# Mutating a helical minibinder against a DUF3052 protein

A lone tryptophan, set in a helix among hydrophobic and charged neighbours, marked the binding site on the target, a DUF3052 domain-containing protein from Opitutae.

Target sequence: MFAADGALKITHTGGFATLGLADRATAEKWALKIRYPKSLIDKLGVKPDSRIAVLGVTDLEFLAQAQERLGAPPPRKSGAALDFIFYAADSAAELAELKSLKTHLQPAGAIWVVSLKGKAATIKDTDVMKAARAAGLVDNKVCGFSATHTALKLVIPKDRRKGWSL

Starting binder, 85 residues: PSELERLLEVMIDILEDLKEDIKYRLKRPLFRFSLRLSRGRNSEFYDRYVGAVEDLIDKVVDELVEEIKEELIALFRRLERRERQ

Structure prediction before any mutation:
Amino acid sequence: MFAADGALKITHTGGFATLGLADRATAEKWALKIRYPKSLIDKLGVKPDSRIAVLGVTDLEFLAQAQERLGAPPPRKSGAALDFIFYAADSAAELAELKSLKTHLQPAGAIWVVSLKGKAATIKDTDVMKAARAAGLVDNKVCGFSATHTALKLVIPKDRRKGWSL
Amino acid sequence: PSELERLLEVMIDILEDLKEDIKYRLKRPLFRFSLRLSRGRNSEFYDRYVGAVEDLIDKVVDELVEEIKEELIALFRRLERRERQ
């Protein structure tokens, strides 16, 4: 598969098929996605040197990808100066813990709140947004975590980072 | 799997990601608006209103993306039949 002149060309046994797209830049983006699909751990932004904690998230594919990326089993305890906290929350009580968890982040760090989606969901996305703001955090990004869960990225607002050492 | 099947899988994955992004982009301003209104009277009414709109966003976006998926699958099946003839 390759991009050419605003189209994707797909090779197969009997020749190739061409799909017309809006422009060359768009076609090139799609060709890269087909050839190099992003993994969940890439979408979440975890790097080999990331300091992370995994609290209540039990998804086996996520845990395997995190272990492969980090070179070790992901920590199941909160630490200090974390880049990411992956936190399972599906109730108001669990969301109330965000304020405490925030204190373990470095200023540019984030909490990914992992929650049930669809018919199984017990909290709404706006409940997570509300709890985040009560904890001094703001939502920044969303990620489809799995077929059953969504992940919402919460960060410390830039104006509240002024007192933190860089 | 054929290259057409692989392309279809990628397009479905893109649609699932887009579905989540569209929902989030609609819910974020909805939530911000609700915060401004909850500072005044009738905060209970606005909480219920936000919940109802959020449910509508989820329903409409899920239905739209599912319809697009179904049409893509039907198109790719037709393309595969032509390639085999």

However plausible they seem, the structures and binding effects described here were computed, not measured. Each step mutated the baseline, meaning the best binder so far, and was judged against it.

Step 1. V10G with I14L: a better binder, by prediction. In the binder's first helix, I14 had rested against target K33, whereas L14 also reached W30 and I34. G10 nearly lost touch with target I34, but binder M11 now met it, and binder L18 met target W30. Broader hydrophobic packing probably helped, though neither mutation was tested alone. Both entered the baseline.

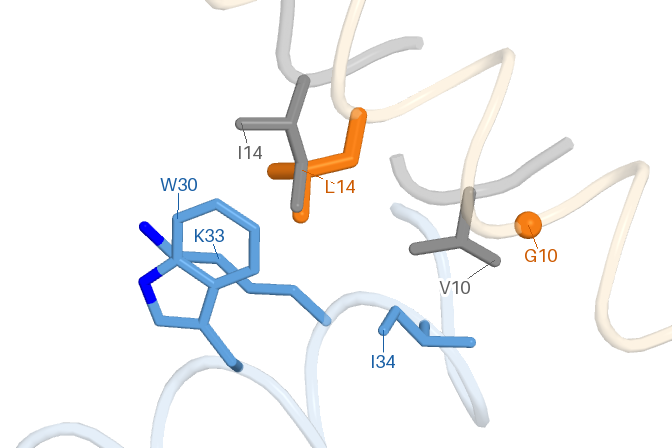
I14L and V10G beside target W30, K33 and I34, with old side chains gray, new ones orange and target residues blue. Dashes in these pictures mark polar contacts in a single prediction; only those that persist from model to model count as bonds in the text.

Step 2. Given L7Y and E20A, the variant was expected to roughly equal the baseline in binding. Binder Y7 added target M1, I10 and L19 to leucine's contact with I34. Binder A20 gave up a salt bridge to target K117 and a hydrogen bond to T150. Gain and loss may have cancelled, and neither mutation was kept.

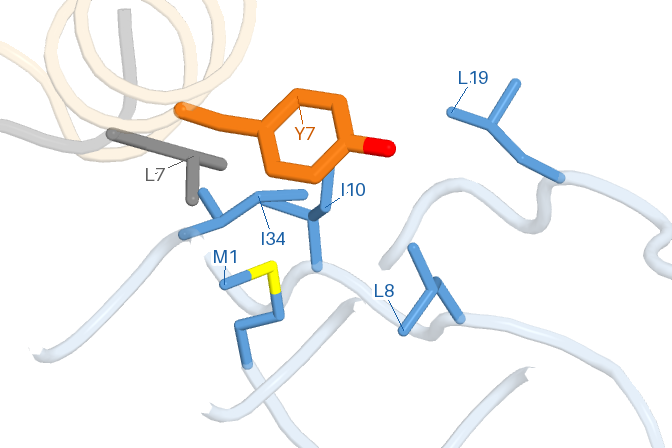
L7Y among target M1, L8, I10, L19 and I34.

Step 3. Bottom line on L7I with E20D: predicted binding essentially unaffected. Binder position 7 exchanged target I34 for I10. The shorter D20 hydrogen-bonded to the backbone of target G144 instead of reaching K117 and T150. These appeared to be even trades, and the baseline stood.

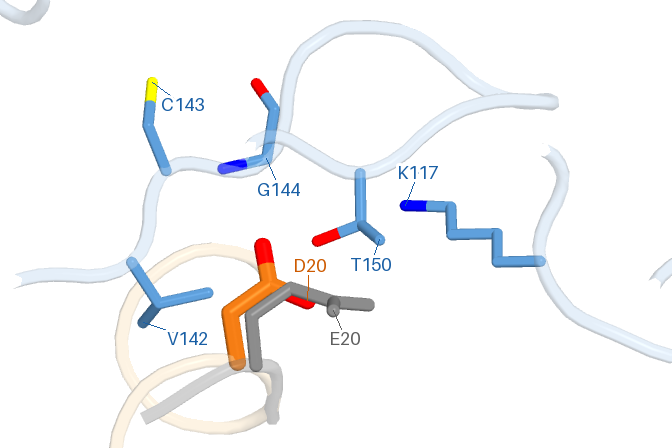
E20D near target K117, V142, G144 and T150.

Step 4. E20Y with E54K: a far worse binder in the prediction. Binder E20 had paired with target K117, while E54, in the second helix, had hydrogen-bonded to the target loop at D125 and T126. The variant could not be placed reliably on the target, so no new contacts explained the result. It was discarded.

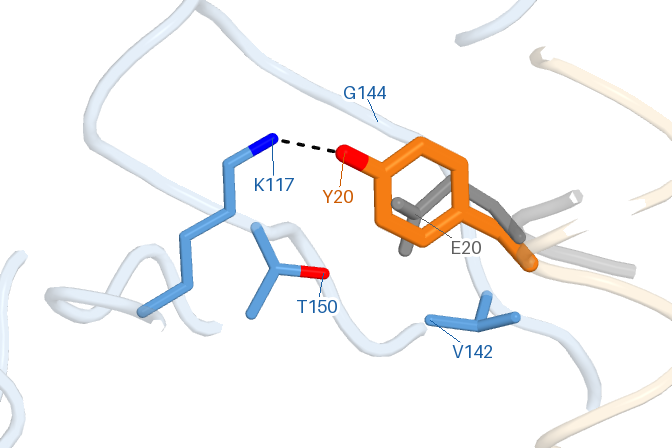
E20Y with target K117, V142, G144 and T150.

Step 5. With F31D and S43E, the variant was expected to bind about as well as the baseline. Binder F31 had lain against target T126, M129 and K130; aspartate retained M129 and formed a salt bridge with R133, perhaps offsetting the lost ring. Binder position 43 made no lasting contact either way. The baseline was retained.

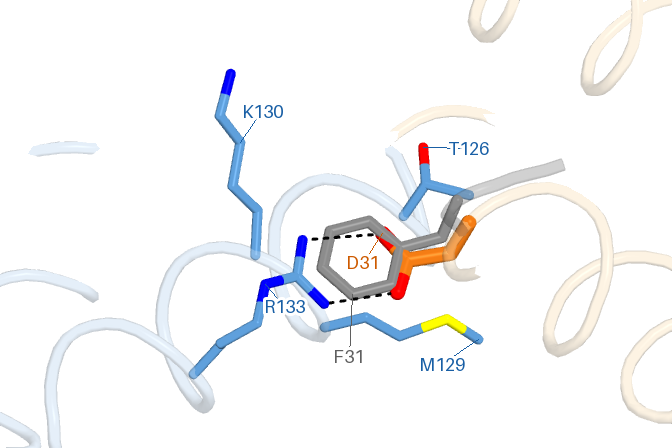
F31D beside target T126, M129, K130 and R133.

Step 6. The verdict on K27E with L79F: much poorer predicted binding. Binder K27 had formed a salt bridge with target D125, and glutamate put two negative charges together instead. That repulsion seemed the likelier cause, since binder position 79 lost only a glancing contact with target H12. Both mutations were dropped.

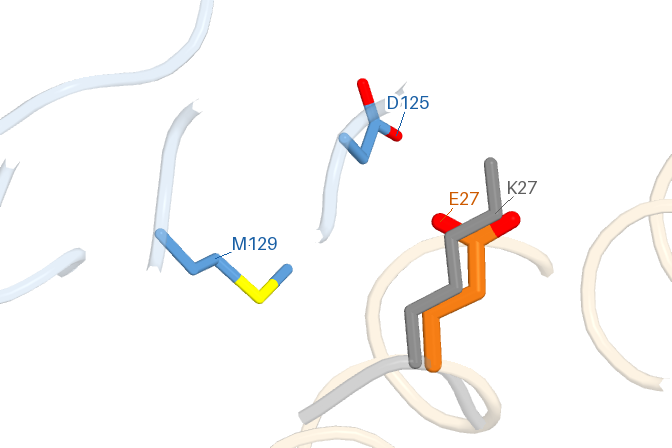
K27E near target D125 and M129.

Step 7. D13S with L14I: no appreciable change in modelled binding. Binder position 13 grazed target P37 before and after. Isoleucine at 14 kept target I34 but lost W30 and K33, and binder L18 also left W30. The baseline stood, and the result cautioned against crediting leucine alone for step 1.

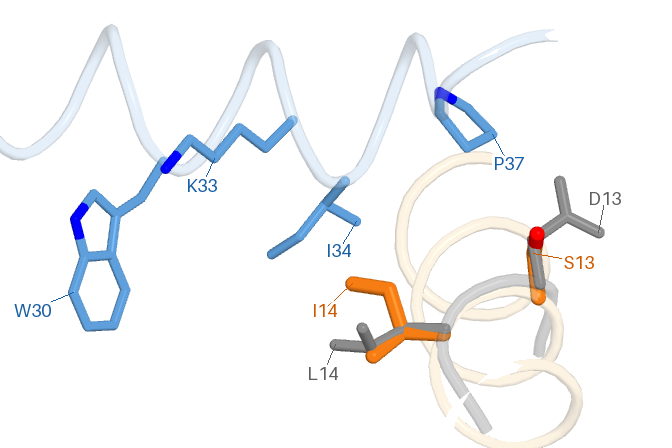
L14I and D13S with target W30, K33, I34 and P37.

Step 8. Given Y24M and E54V, the variant was expected to fall far short of the baseline in binding. Binder Y24 had nestled against target M129, L152 and the strand from D139 to V142, hydrogen-bonding to D139. Methionine lost that bond and most of the strand, while binder V54 lost glutamate's hydrogen bonds to the target loop. Either loss could have mattered, and the pair was rejected.

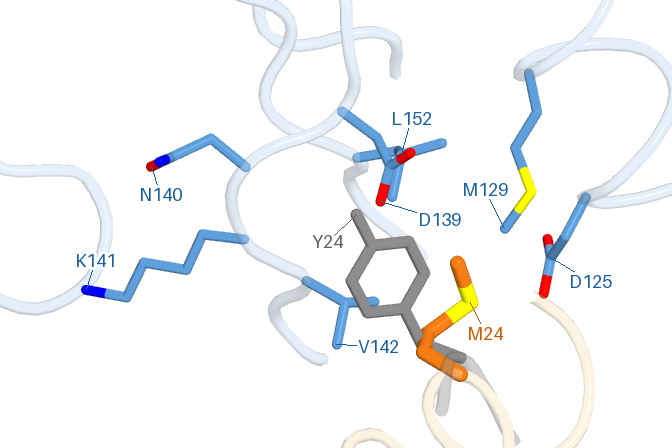
Y24M among target D125, M129, D139 to V142 and L152.

Step 9. Bottom line on Y24D with E54D: much poorer computed binding. Binder D24 touched only target V142, whereas D54 still met target K124 and hydrogen-bonded to T126, though no longer to D125. Removing the broad aromatic ring therefore looked like the greater cost. Neither mutation was kept.

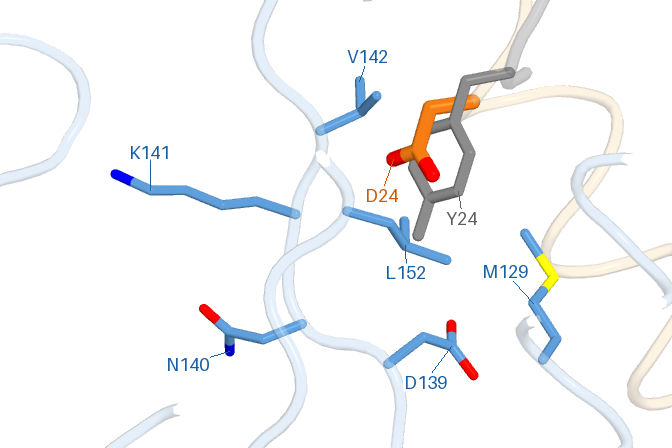
Y24D among target M129, D139 to V142 and L152.

Step 10. E20S with K27R: a far worse binder, as modelled. Binder S20 lost its links to target K117 and T150. R27 preserved the salt bridge to target D125, but binder E54 lost its hydrogen bonds to the loop backbone. Because shortening position 20 had been tolerated earlier, the bulkier arginine was the likelier culprit. The baseline stood.

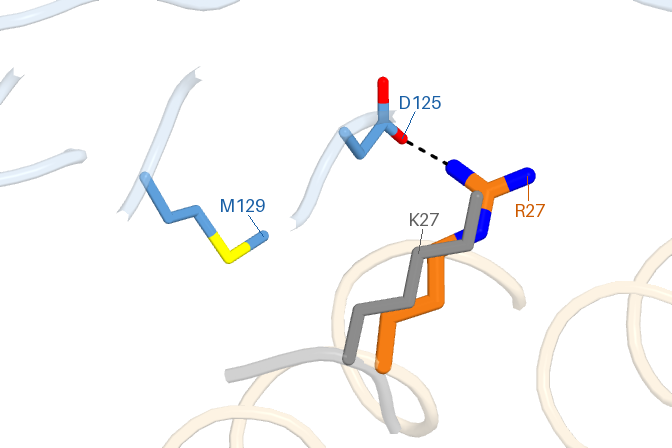
K27R beside target D125 and M129.

Step 11. Carrying L14W and K27R, the variant was expected to bind far less well than the baseline. Both new side chains kept their predecessors' partners: target W30, K33 and I34 at position 14, and target D125 at 27. However, binder L18 left target W30, and binder E54 again lost its bond to the D125 backbone. This recurrence suggested that arginine disturbed loop recognition, although tryptophan may have contributed. Both were discarded.

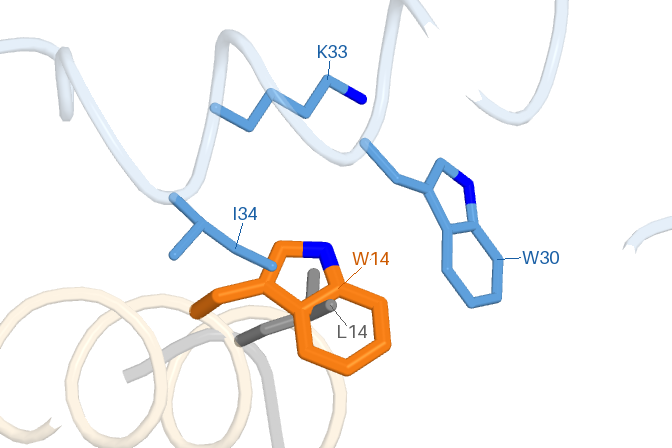
L14W beside target W30, K33 and I34.

Step 12. The result of R28H with L35D: poorer predicted binding. Binder H28 made a hydrogen bond to target D139 where arginine had made a salt bridge. Binder D35 replaced packing against target R133 with a salt bridge, and binder L18 lost target W30. The new charge pair apparently did not cover the losses, and the baseline remained.

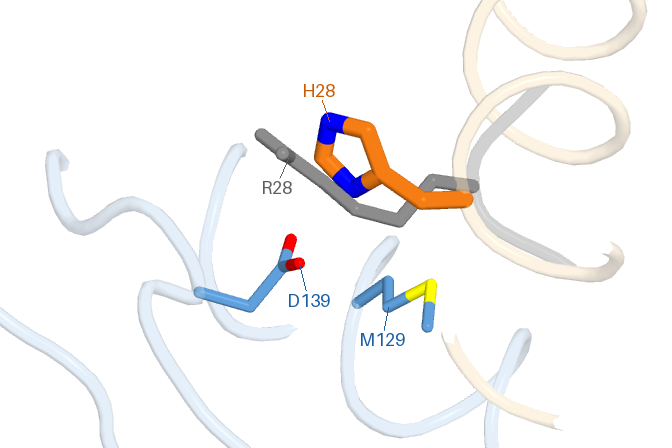
R28H near target M129 and D139.

Step 13. D21E with E54K: predicted to be a far worse binder. Binder position 21 only brushed target V142 in either form. K54 touched target T126 but made none of glutamate's hydrogen bonds, and binder D55 lost its salt bridge to target K124. Lysine cannot accept hydrogen bonds from backbone amides, which probably explained much of the decline. The pair was dropped.

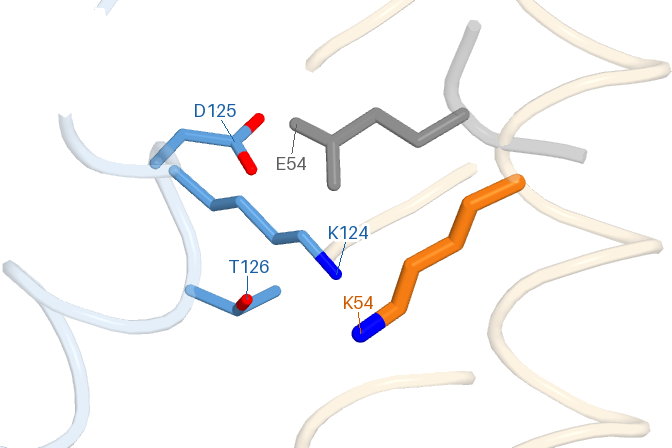
E54K at target K124, D125 and T126.

Step 14. Given D17Y and D55E, binding was expected to fall far below the baseline's. Binder Y17 leaned on target W30 but surrendered aspartate's salt bridge to K43, and binder M11 lost target I34. Since E55 preserved the bridge to target K124, suspicion fell mainly on position 17. Neither mutation was retained.

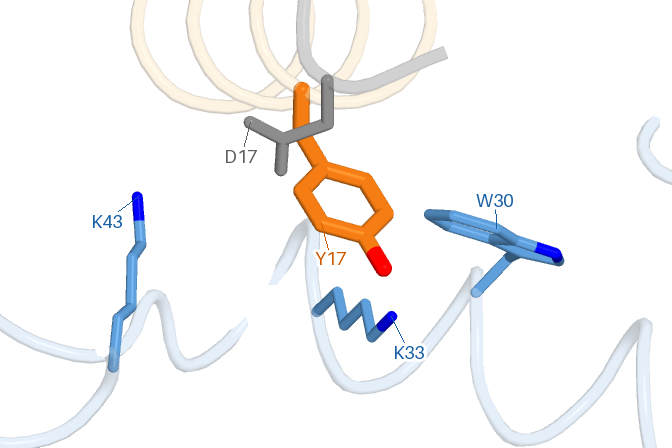
D17Y near target W30, K33 and K43.

Step 15. Bottom line on L7I with L35Q: improved predicted binding. Binder position 7 moved from target I34 to M1 and I10, while binder M11 gained target L19 and binder F76 gained target I10. Q35 left target R133 and merely skimmed K130, and binder E20 lost its bond to target T150. Fuller hydrophobic packing may have helped, but L7I had brought no gain alongside E20D, so the credit belonged to the pair. Both entered the baseline.

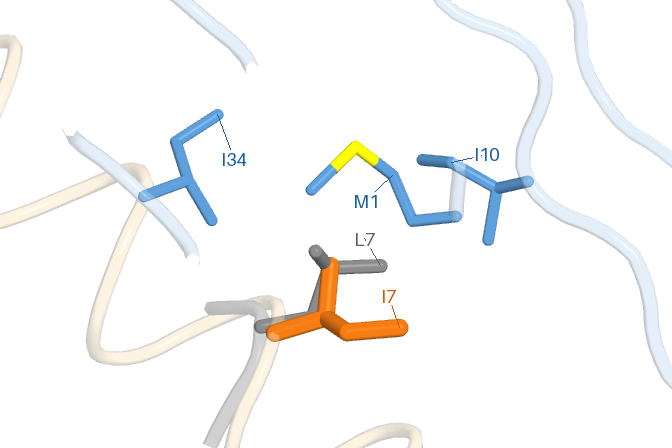
L7I beside target M1, I10 and I34.

Step 16. E20Q with E54R: a far worse binder than the new baseline, by prediction. Binder Q20 lost the salt bridge to target K117. R54 still hydrogen-bonded to target T126 but not to the loop backbone, and binder D55 lost target K124. As in step 13, a positive side chain seemed ill suited to this loop. The pair was rejected.

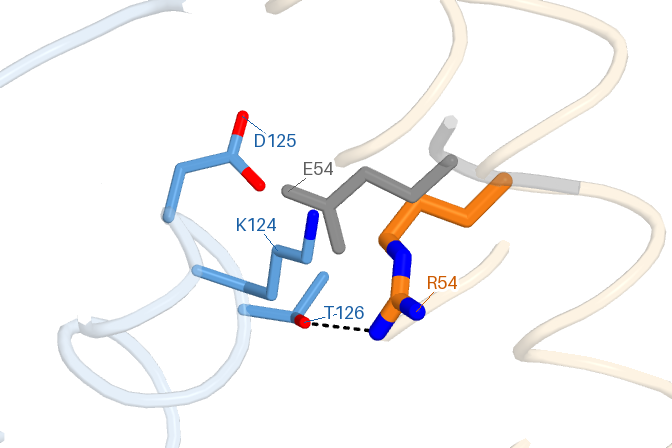
E54R at target K124, D125 and T126.

The best design came from step 15. It carried L7I, V10G, I14L and L35Q and was predicted to bind better than the start, with a confidently modelled interface.

Final sequence: PSELERILEGMIDLLEDLKEDIKYRLKRPLFRFSQRLSRGRNSEFYDRYVGAVEDLIDKVVDELVEEIKEELIALFRRLERRERQ

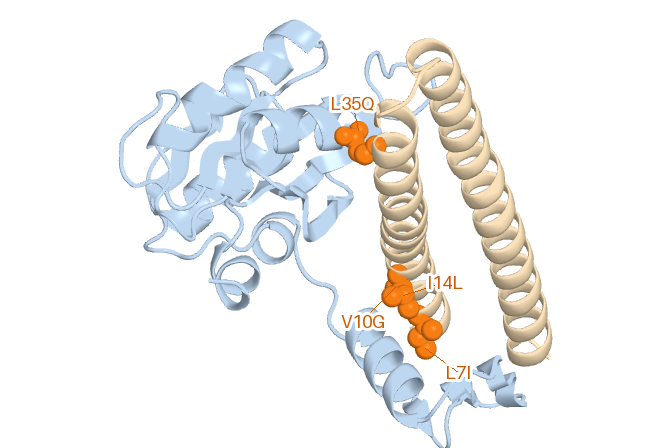
The final complex, with the target pale blue, the binder pale orange and side chains differing from the start as orange spheres.

The predictions favored a binder with hydrophobic side chains at 7, 11, 14, 18 and 76, covering target I10, L19, W30 and I34. They also favored keeping binder Y24 against the target's D139 to V142 strand, and binder E54 as a hydrogen-bond acceptor for the target's D125 and T126 backbone. Complementary charges surrounded these contacts: binder D17, K27, R28 and D55 faced target K43, D125, D139 and K124, respectively. Binder positions 7, 20 and 31 tolerated some variety. Because mutations came in pairs, individual blame remained an inference, but the predictions argued against removing the ring at 24, placing a positive charge or valine at 54, putting glutamate or even arginine at 27, or trading the acid at 17 for tyrosine.